The target is a MORN repeat variant from Lishizhenia, and the sequence used may be a single domain of the protein.

Target sequence: MKHLKFLTAVLLSTTLVACGSSDEKKENKTEEQSIDLASLPLKDTTDNNIYQEWYEGHKQIKIKGGLDKDGKRHGVWKFYDVDGKDRSITTYKNGLRHGHTVVYYPNGMLNYKGEYDNDSTVGEWKFYMPDGSISKIVNYDEEK

The binder is a 63-residue minibinder with this starting sequence: MKKTSDEREAEFIKERIEEAKEENNEEMIKLIKEARLSNLRAEGASEEKIEKFKKWFESVLAE

A model of the two together, with the target as the first chain:
Amino acid sequence: MKHLKFLTAVLLSTTLVACGSSDEKKENKTEEQSIDLASLPLKDTTDNNIYQEWYEGHKQIKIKGGLDKDGKRHGVWKFYDVDGKDRSITTYKNGLRHGHTVVYYPNGMLNYKGEYDNDSTVGEWKFYMPDGSISKIVNYDEEK
Amino acid sequence: MKKTSDEREAEFIKERIEEAKEENNEEMIKLIKEARLSNLRAEGASEEKIEKFKKWFESVLAE
């Protein structure tokens, strides 16, 4: 297993954190291997086609999700608040919302949830009050 | 015959897992699992339901 192995960005970040333990004190070995988080790009795509976007300062992930071969959203997409709590989770299929979507209040309670079929609302959608009680239910299957 | 909402969700999740496995995309596999667990917990799912999902998820990975 190689430390440069598989996680270039992770290795750089790990080296930044770990390199404070350098054996040669006068040489800038720790500082030469330090990475300024503020200089890192706020948006990137991993080798596994995972899109990532961070809040300013590069300390908290803001958006993470999959891409298809054409660069369109595909699979699970998670959106986060600045404090790291889930803000929403939506599934995509080749750029279109497809599958379940869930949106949360800042307090972590459900705001609403439902289902898309290629950007069309389908099935039962539930809307909640911040205290968790149901505010409204809409069933789009009855409109077909 | 129409599938239930639960059946559609299971099929959809399984398809996403199979895609991620074929591409060796461990990050997407992790995202899929985390997303469903978050939804289950937010819905107030029992610990029993959560454990059943985890076991099902691992069985799909093992295929």

The site consists of β-strands and their connecting loops. Initially, binder helix 1 lies against target H74, T91, H98, H100 and E115, and the following loop meets target N48. Helix 2 crosses nonpolar target residues I50, V76, I89 and V102, with charged K64, K78, D86 and K113 nearby. All structures and effects described here are computed, not measured. Each mutant is compared with the template, the best design up to that point, which is at first the starting sequence.

The predicted consequence of N39D is preserved binding. In helix 2, N39 packs against target V102 and hydrogen-bonds to target Y104, whereas D39 forms a salt bridge with target K113. The new charge pair may roughly repay the lost contacts. The template keeps N39.

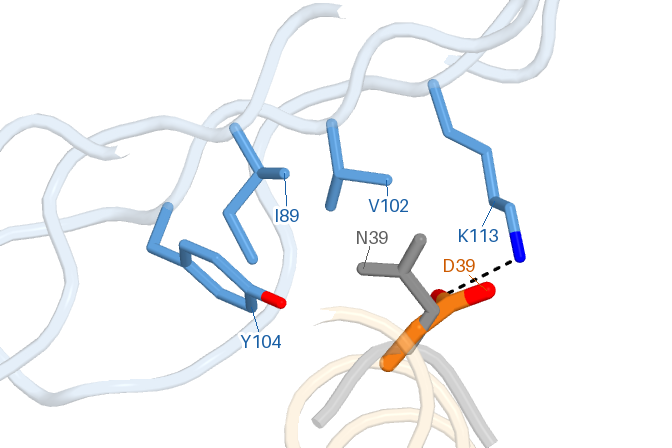
N39D with target I89, V102, Y104 and K113; in close-ups the old side chain is gray, the new one orange and the target blue. Each close-up shows one of several predicted models, with close polar atoms joined by dashes; a bond that most other predictions lack is treated as absent in the text.

E9L+A42E+S46D leaves the design a weaker binder in the prediction, with no reliable placement on the target. In the template, E9 rests on target H100, A42 lies against target Y104 and L110, and loop residue S46 has no consistent partner. A carboxylate may be poorly suited to the largely nonpolar surroundings of position 42, but the three changes cannot be separated. None is kept.

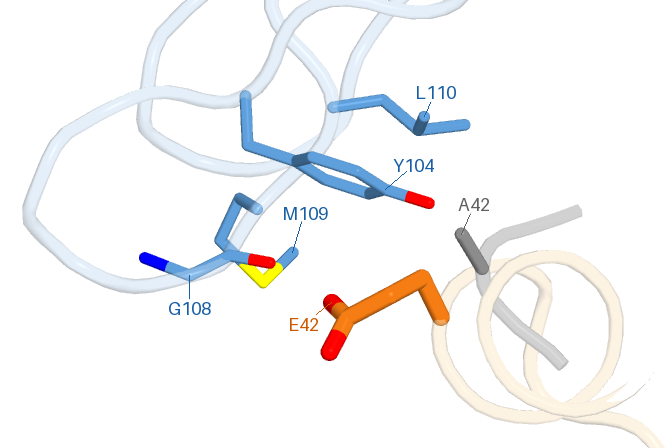
A42E with target Y104, G108, M109 and L110.

There is reason to expect that S38W makes binding weaker. S38, in helix 2, hydrogen-bonds to target D86, and with tryptophan there the complex can no longer be modelled with confidence. The rigid indole probably cannot fit or take over the small hydroxyl's role beside this acid. The change is discarded.

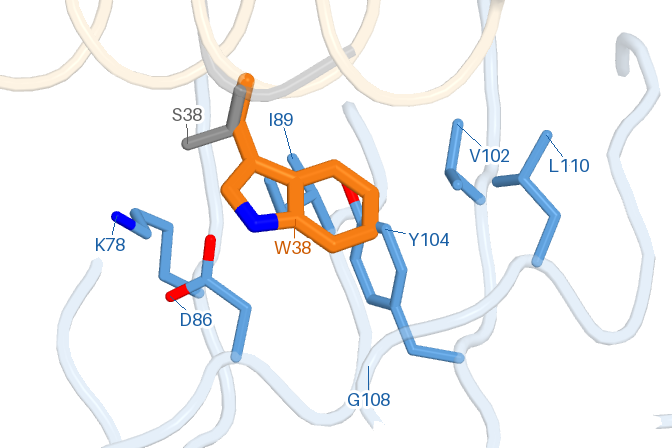
S38W laid onto the template's pose, with target K78, D86, I89 and Y104.

For F12Y+M28L, the computed consequence is greatly strengthened binding. F12, in helix 1, packs against target T91 and H98. Y12 reaches target K93 and hydrogen-bonds to the backbone of target Y92, suggesting that the added hydroxyl gives the ring a polar anchor. In helix 2, M28 contacts target I50 and V76, while L28 only grazes target I50 and G66. Elsewhere, binder S5 gains hydrogen bonds to target H100 and E115, and binder E19 and E27 lose theirs to target H74 and T46. Tyrosine offers the more evident explanation, although neither change is isolated. This mutant becomes the template.

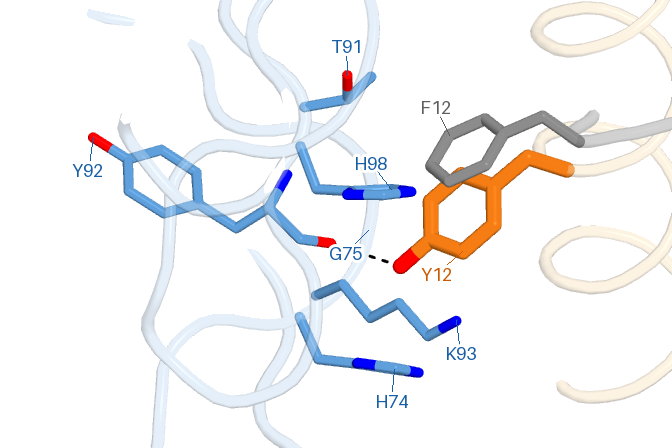
F12Y with target T91, Y92, K93 and H98.

A42F is predicted to yield a weaker binder. A42 sits against target Y104 and L110, but the mutant adopts a different pose, in which F42 contacts target I63, W77, K78, F79 and S88 and makes a backbone hydrogen bond to target R73. The ring presumably finds no room in the original arrangement, so its new contacts replace the old interface instead of adding to it. A42 stays.

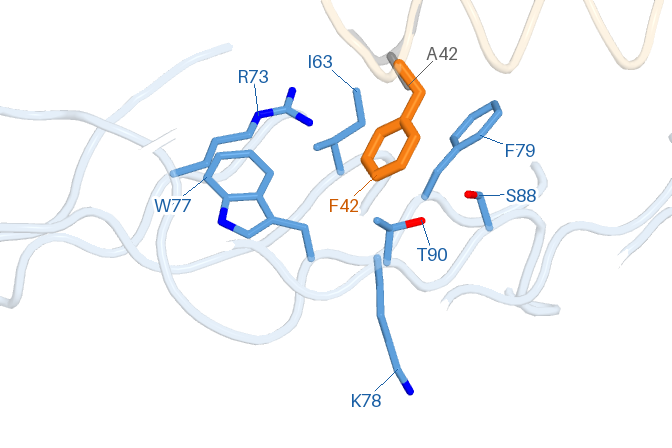
A42F with target I63, R73, W77, K78 and F79, the old binder laid onto the new pose.

R16L can be expected to make binding stronger. R16, in helix 1, lies against target H74 and G75 without forming a salt bridge. L16 touches only G75, while binder E19 regains its hydrogen bond to target H74 and binder L31 packs against target V76. A compact, uncharged side chain may cover the exposed glycine backbone better and leave H74 accessible. R16L enters the template.

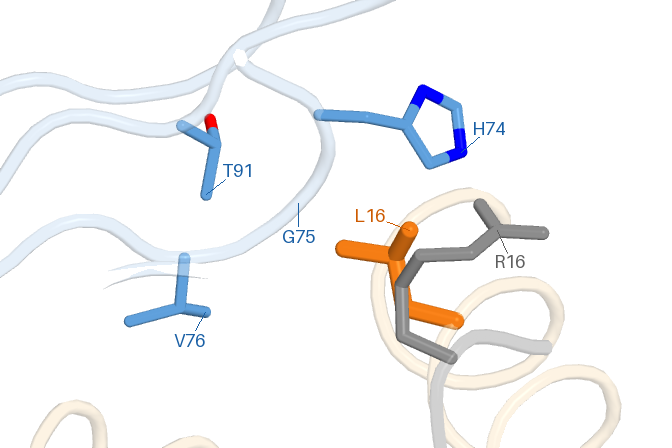
R16L with target H74, G75, V76 and T91.

The modelled consequence of E9Y+Y12S+N25V is severely weakened binding. Y9 still touches target H100 but lacks the hydrogen bond that E9 makes to its backbone. S12 retains neither the tyrosine's packing against target T91, K93 and H98 nor its bond to target Y92, probably because it is too short. V25 exchanges the loop's hydrogen bonds to target N48 for contact with target I50. Binder N39 also loses its bond to target Y104. With several anchors removed together, the cost of each is unknown, and the template stands.

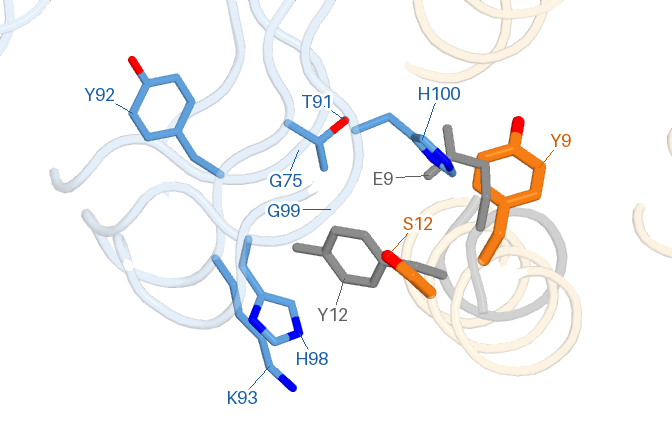
Y12S and E9Y with target T91, Y92, K93, H98 and H100.

L28M+L31R leaves the design a far weaker binder by prediction, and no dependable pose emerges. In the template, L28 touches target I50, and L31 lies among target K64, V76 and K78. Methionine at 28 is compatible with the starting pose, so suspicion falls mainly on R31, which would bring a positive charge between two lysines. Both leucines are retained.

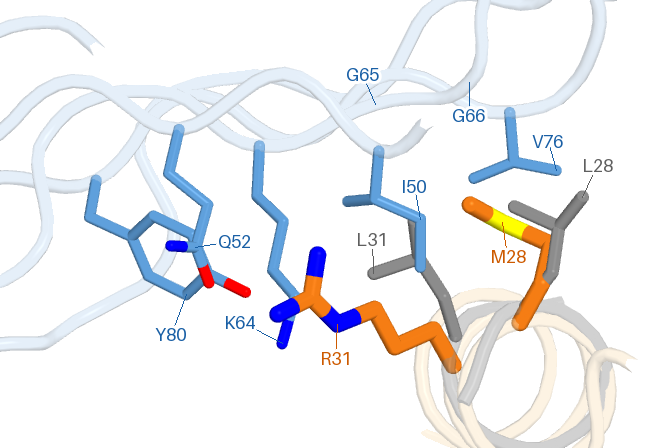
L31R and L28M laid onto the template's pose, with target I50, K64, G66 and V76.

There is reason to expect weaker binding from A35W+N39I. A35 contacts target K78 and I89, and W35 extends this to target K64, G65, V76 and W77. I39 packs against target I89 and V102 but cannot make the asparagine's hydrogen bond to target Y104. Binder L31 loses contact with target V76, and binder Y12 with target T91, so the bulky indole may gain its contacts by displacing neighbours. The pair is not carried forward.

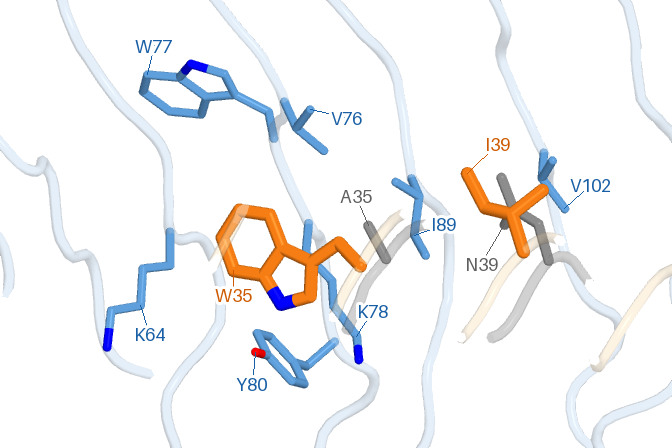
A35W and N39I with target K64, V76, K78, I89 and V102.

The predicted result of L16E+E27D is much weakened binding. E16 still lies against target G75, but returns a charge to that position. Shortening E27 to aspartate removes its salt bridge with target K64, leaving contact with target I50 and a new hydrogen bond to target N48. Binder Y12 also loses its bond to target Y92, and binder S5 its bond to target E115. Either change could be responsible, and neither is adopted.

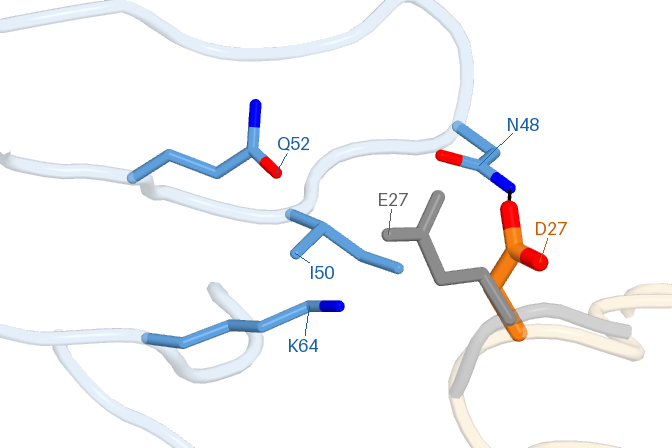
E27D with target N48, I50, Q52 and K64.

E9L+S38K+N39Y gives a stronger binder in the prediction. L9 trades the glutamate's hydrogen bond to the backbone of target H100 for packing across target G99, H100 and E115, and removes a negative charge near E115. K38 replaces the serine's hydrogen bond to target D86 with a salt bridge, and its flexible chain rests on target I89. Y39 gives up the bond to target Y104 but spans target H100, V102 and K113. Binder R8 and E34 gain salt bridges with target D141 and K78, respectively, while binder A35 shifts onto target V76. The gain belongs to the set, though it suggests that E9L is not what undermines E9L+A42E+S46D. All three changes pass into the template.

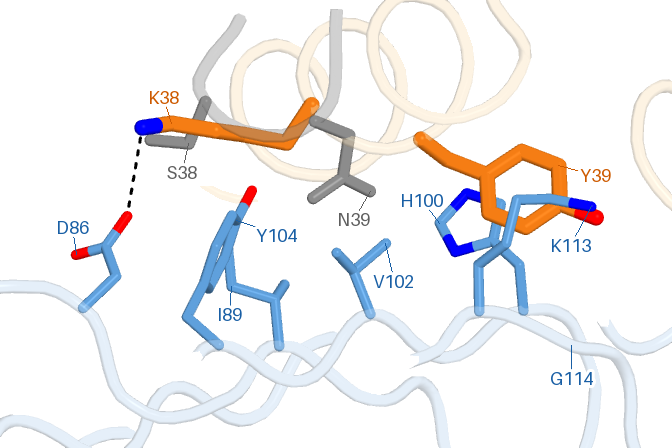
N39Y and S38K with target D86, I89, H100, V102 and K113.

E43F is expected to make binding weaker. Both E43 and F43 pack against target K113, but the neighbouring binder A42 loses its contact with that lysine, while binder Y12 regains target T91. The contacts explain little here, although an acid plausibly complements the lysine better than a ring does. E43 remains.

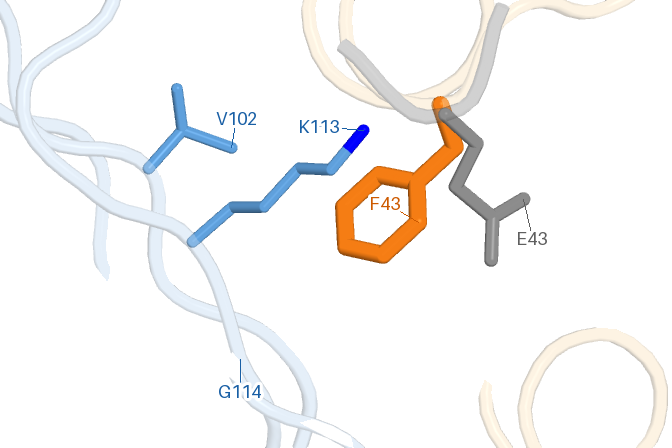
E43F with target V102, K113 and G114.

The computed consequence of S5H+E15D+E27G is sharply weakened binding. S5 hydrogen-bonds to target E115, whereas H5 bonds to target D141 and packs against target E115 and V122. Binder R8 loses its salt bridges to both acids, perhaps because the histidine crowds it out. D15 drops the marginal contact of E15 with target K93, and G27 has no side chain to pair with target K64. The loss of charge pairs on both helices is a likely cause. The template is unchanged.

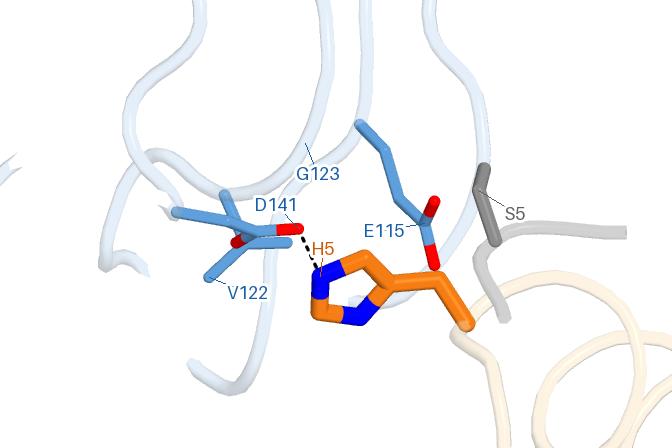
S5H with target E115, V122, G123 and D141.

R8K+E34D+R36M leaves the design, as modelled, a far weaker binder. R8 bridges target E115 and D141, while K8 holds no steady contact despite its equal charge. D34 keeps the salt bridge to target K78 and, like E34, sits near acidic target D86. M36 loses only a faint contact of R36 with target H100. Binder Y39 and A42 also part from target K113. R8K is the leading suspect, since arginine's longer reach and broad guanidinium are better suited to engaging two carboxylates. The mutant is set aside.

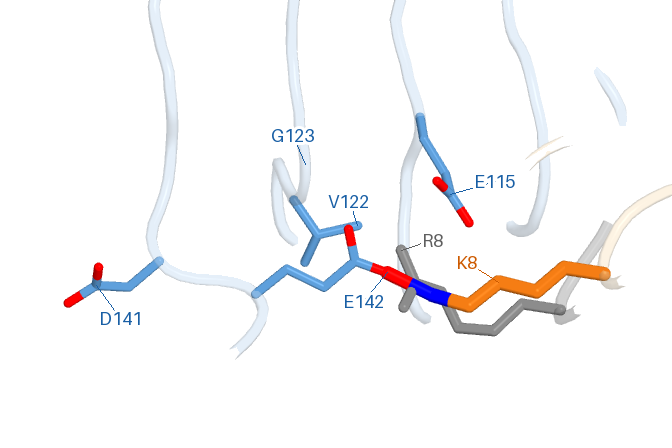
R8K with target E115, V122 and D141.

There is reason to expect that L31M makes binding neither stronger nor weaker. M31 keeps the leucine's contacts with target K64 and V76 and loses that with target K78. Another nonpolar side chain of similar size apparently serves here. The template keeps L31.

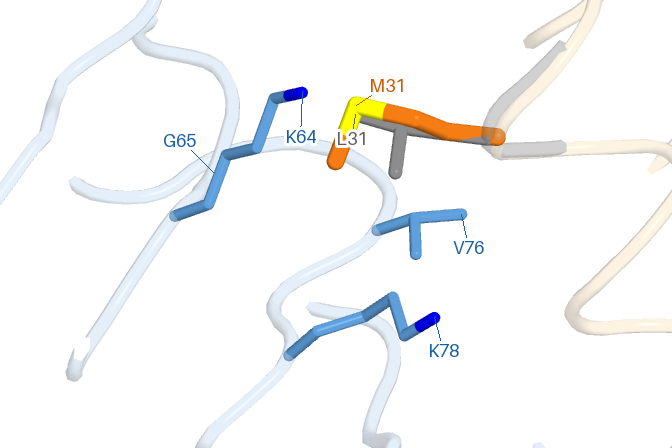
L31M with target K64, G65, V76 and K78.

The predicted consequence of N25I is greatly weakened binding. N25, in the loop between the helices, hydrogen-bonds to target N48, including its backbone, whereas I25 finds no lasting partner. The pose shifts, so that binder R8 loses target D141 and binder L9 leaves target G99 and H100. The amide therefore seems to position the whole binder, which agrees with the decline in the mutant containing N25V. The change is not kept.

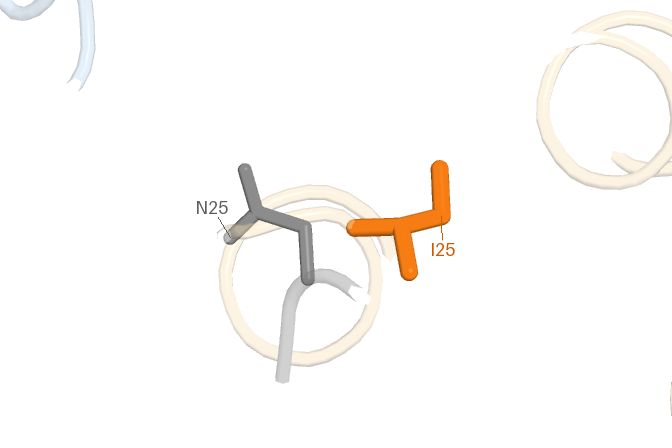
N25I, with the old binder laid onto the new pose and no target residue close enough to be drawn.

The best design overall carries E9L+F12Y+R16L+M28L+S38K+N39Y. Its interface is modelled with confidence, and it is predicted to bind far better than the starting design.

Final sequence: MKKTSDERLAEYIKELIEEAKEENNEELIKLIKEARLKYLRAEGASEEKIEKFKKWFESVLAE

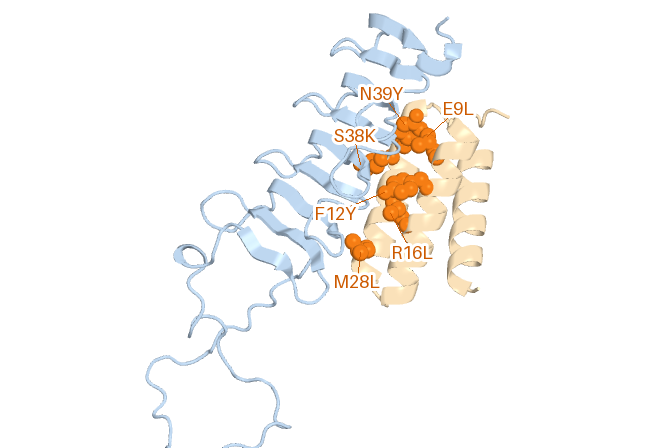
The final complex, with the target pale blue, the binder pale orange and side chains that differ from the start as orange spheres.

The predictions favor a binder that covers this target's strands with moderately sized nonpolar side chains and is held in place by polar anchors. On helix 1, they favor S5 and R8 at target E115, with R8 also reaching target D141, leucine at 9 over target H100, tyrosine at 12 bonded to the backbone of target Y92, and leucine at 16 over target G75. The loop needs a hydrogen-bonding residue such as N25 at target N48. On helix 2, they favor leucine at 28 by target I50, leucine or methionine at 31 on target V76, small residues at 35 and 42, and tyrosine at 39 over target V102. Binder E27, E34, K38 and E43 complement the charges of target K64, K78, D86 and K113, respectively.

Single changes argue against tryptophan at 38, phenylalanine at 42 or 43, and isoleucine at 25. Less certainly, because the evidence comes from combined changes, the predictions disfavor shorter side chains at 8, 12 and 27, arginine at 31, tryptophan at 35, and an acid at 16 or 42.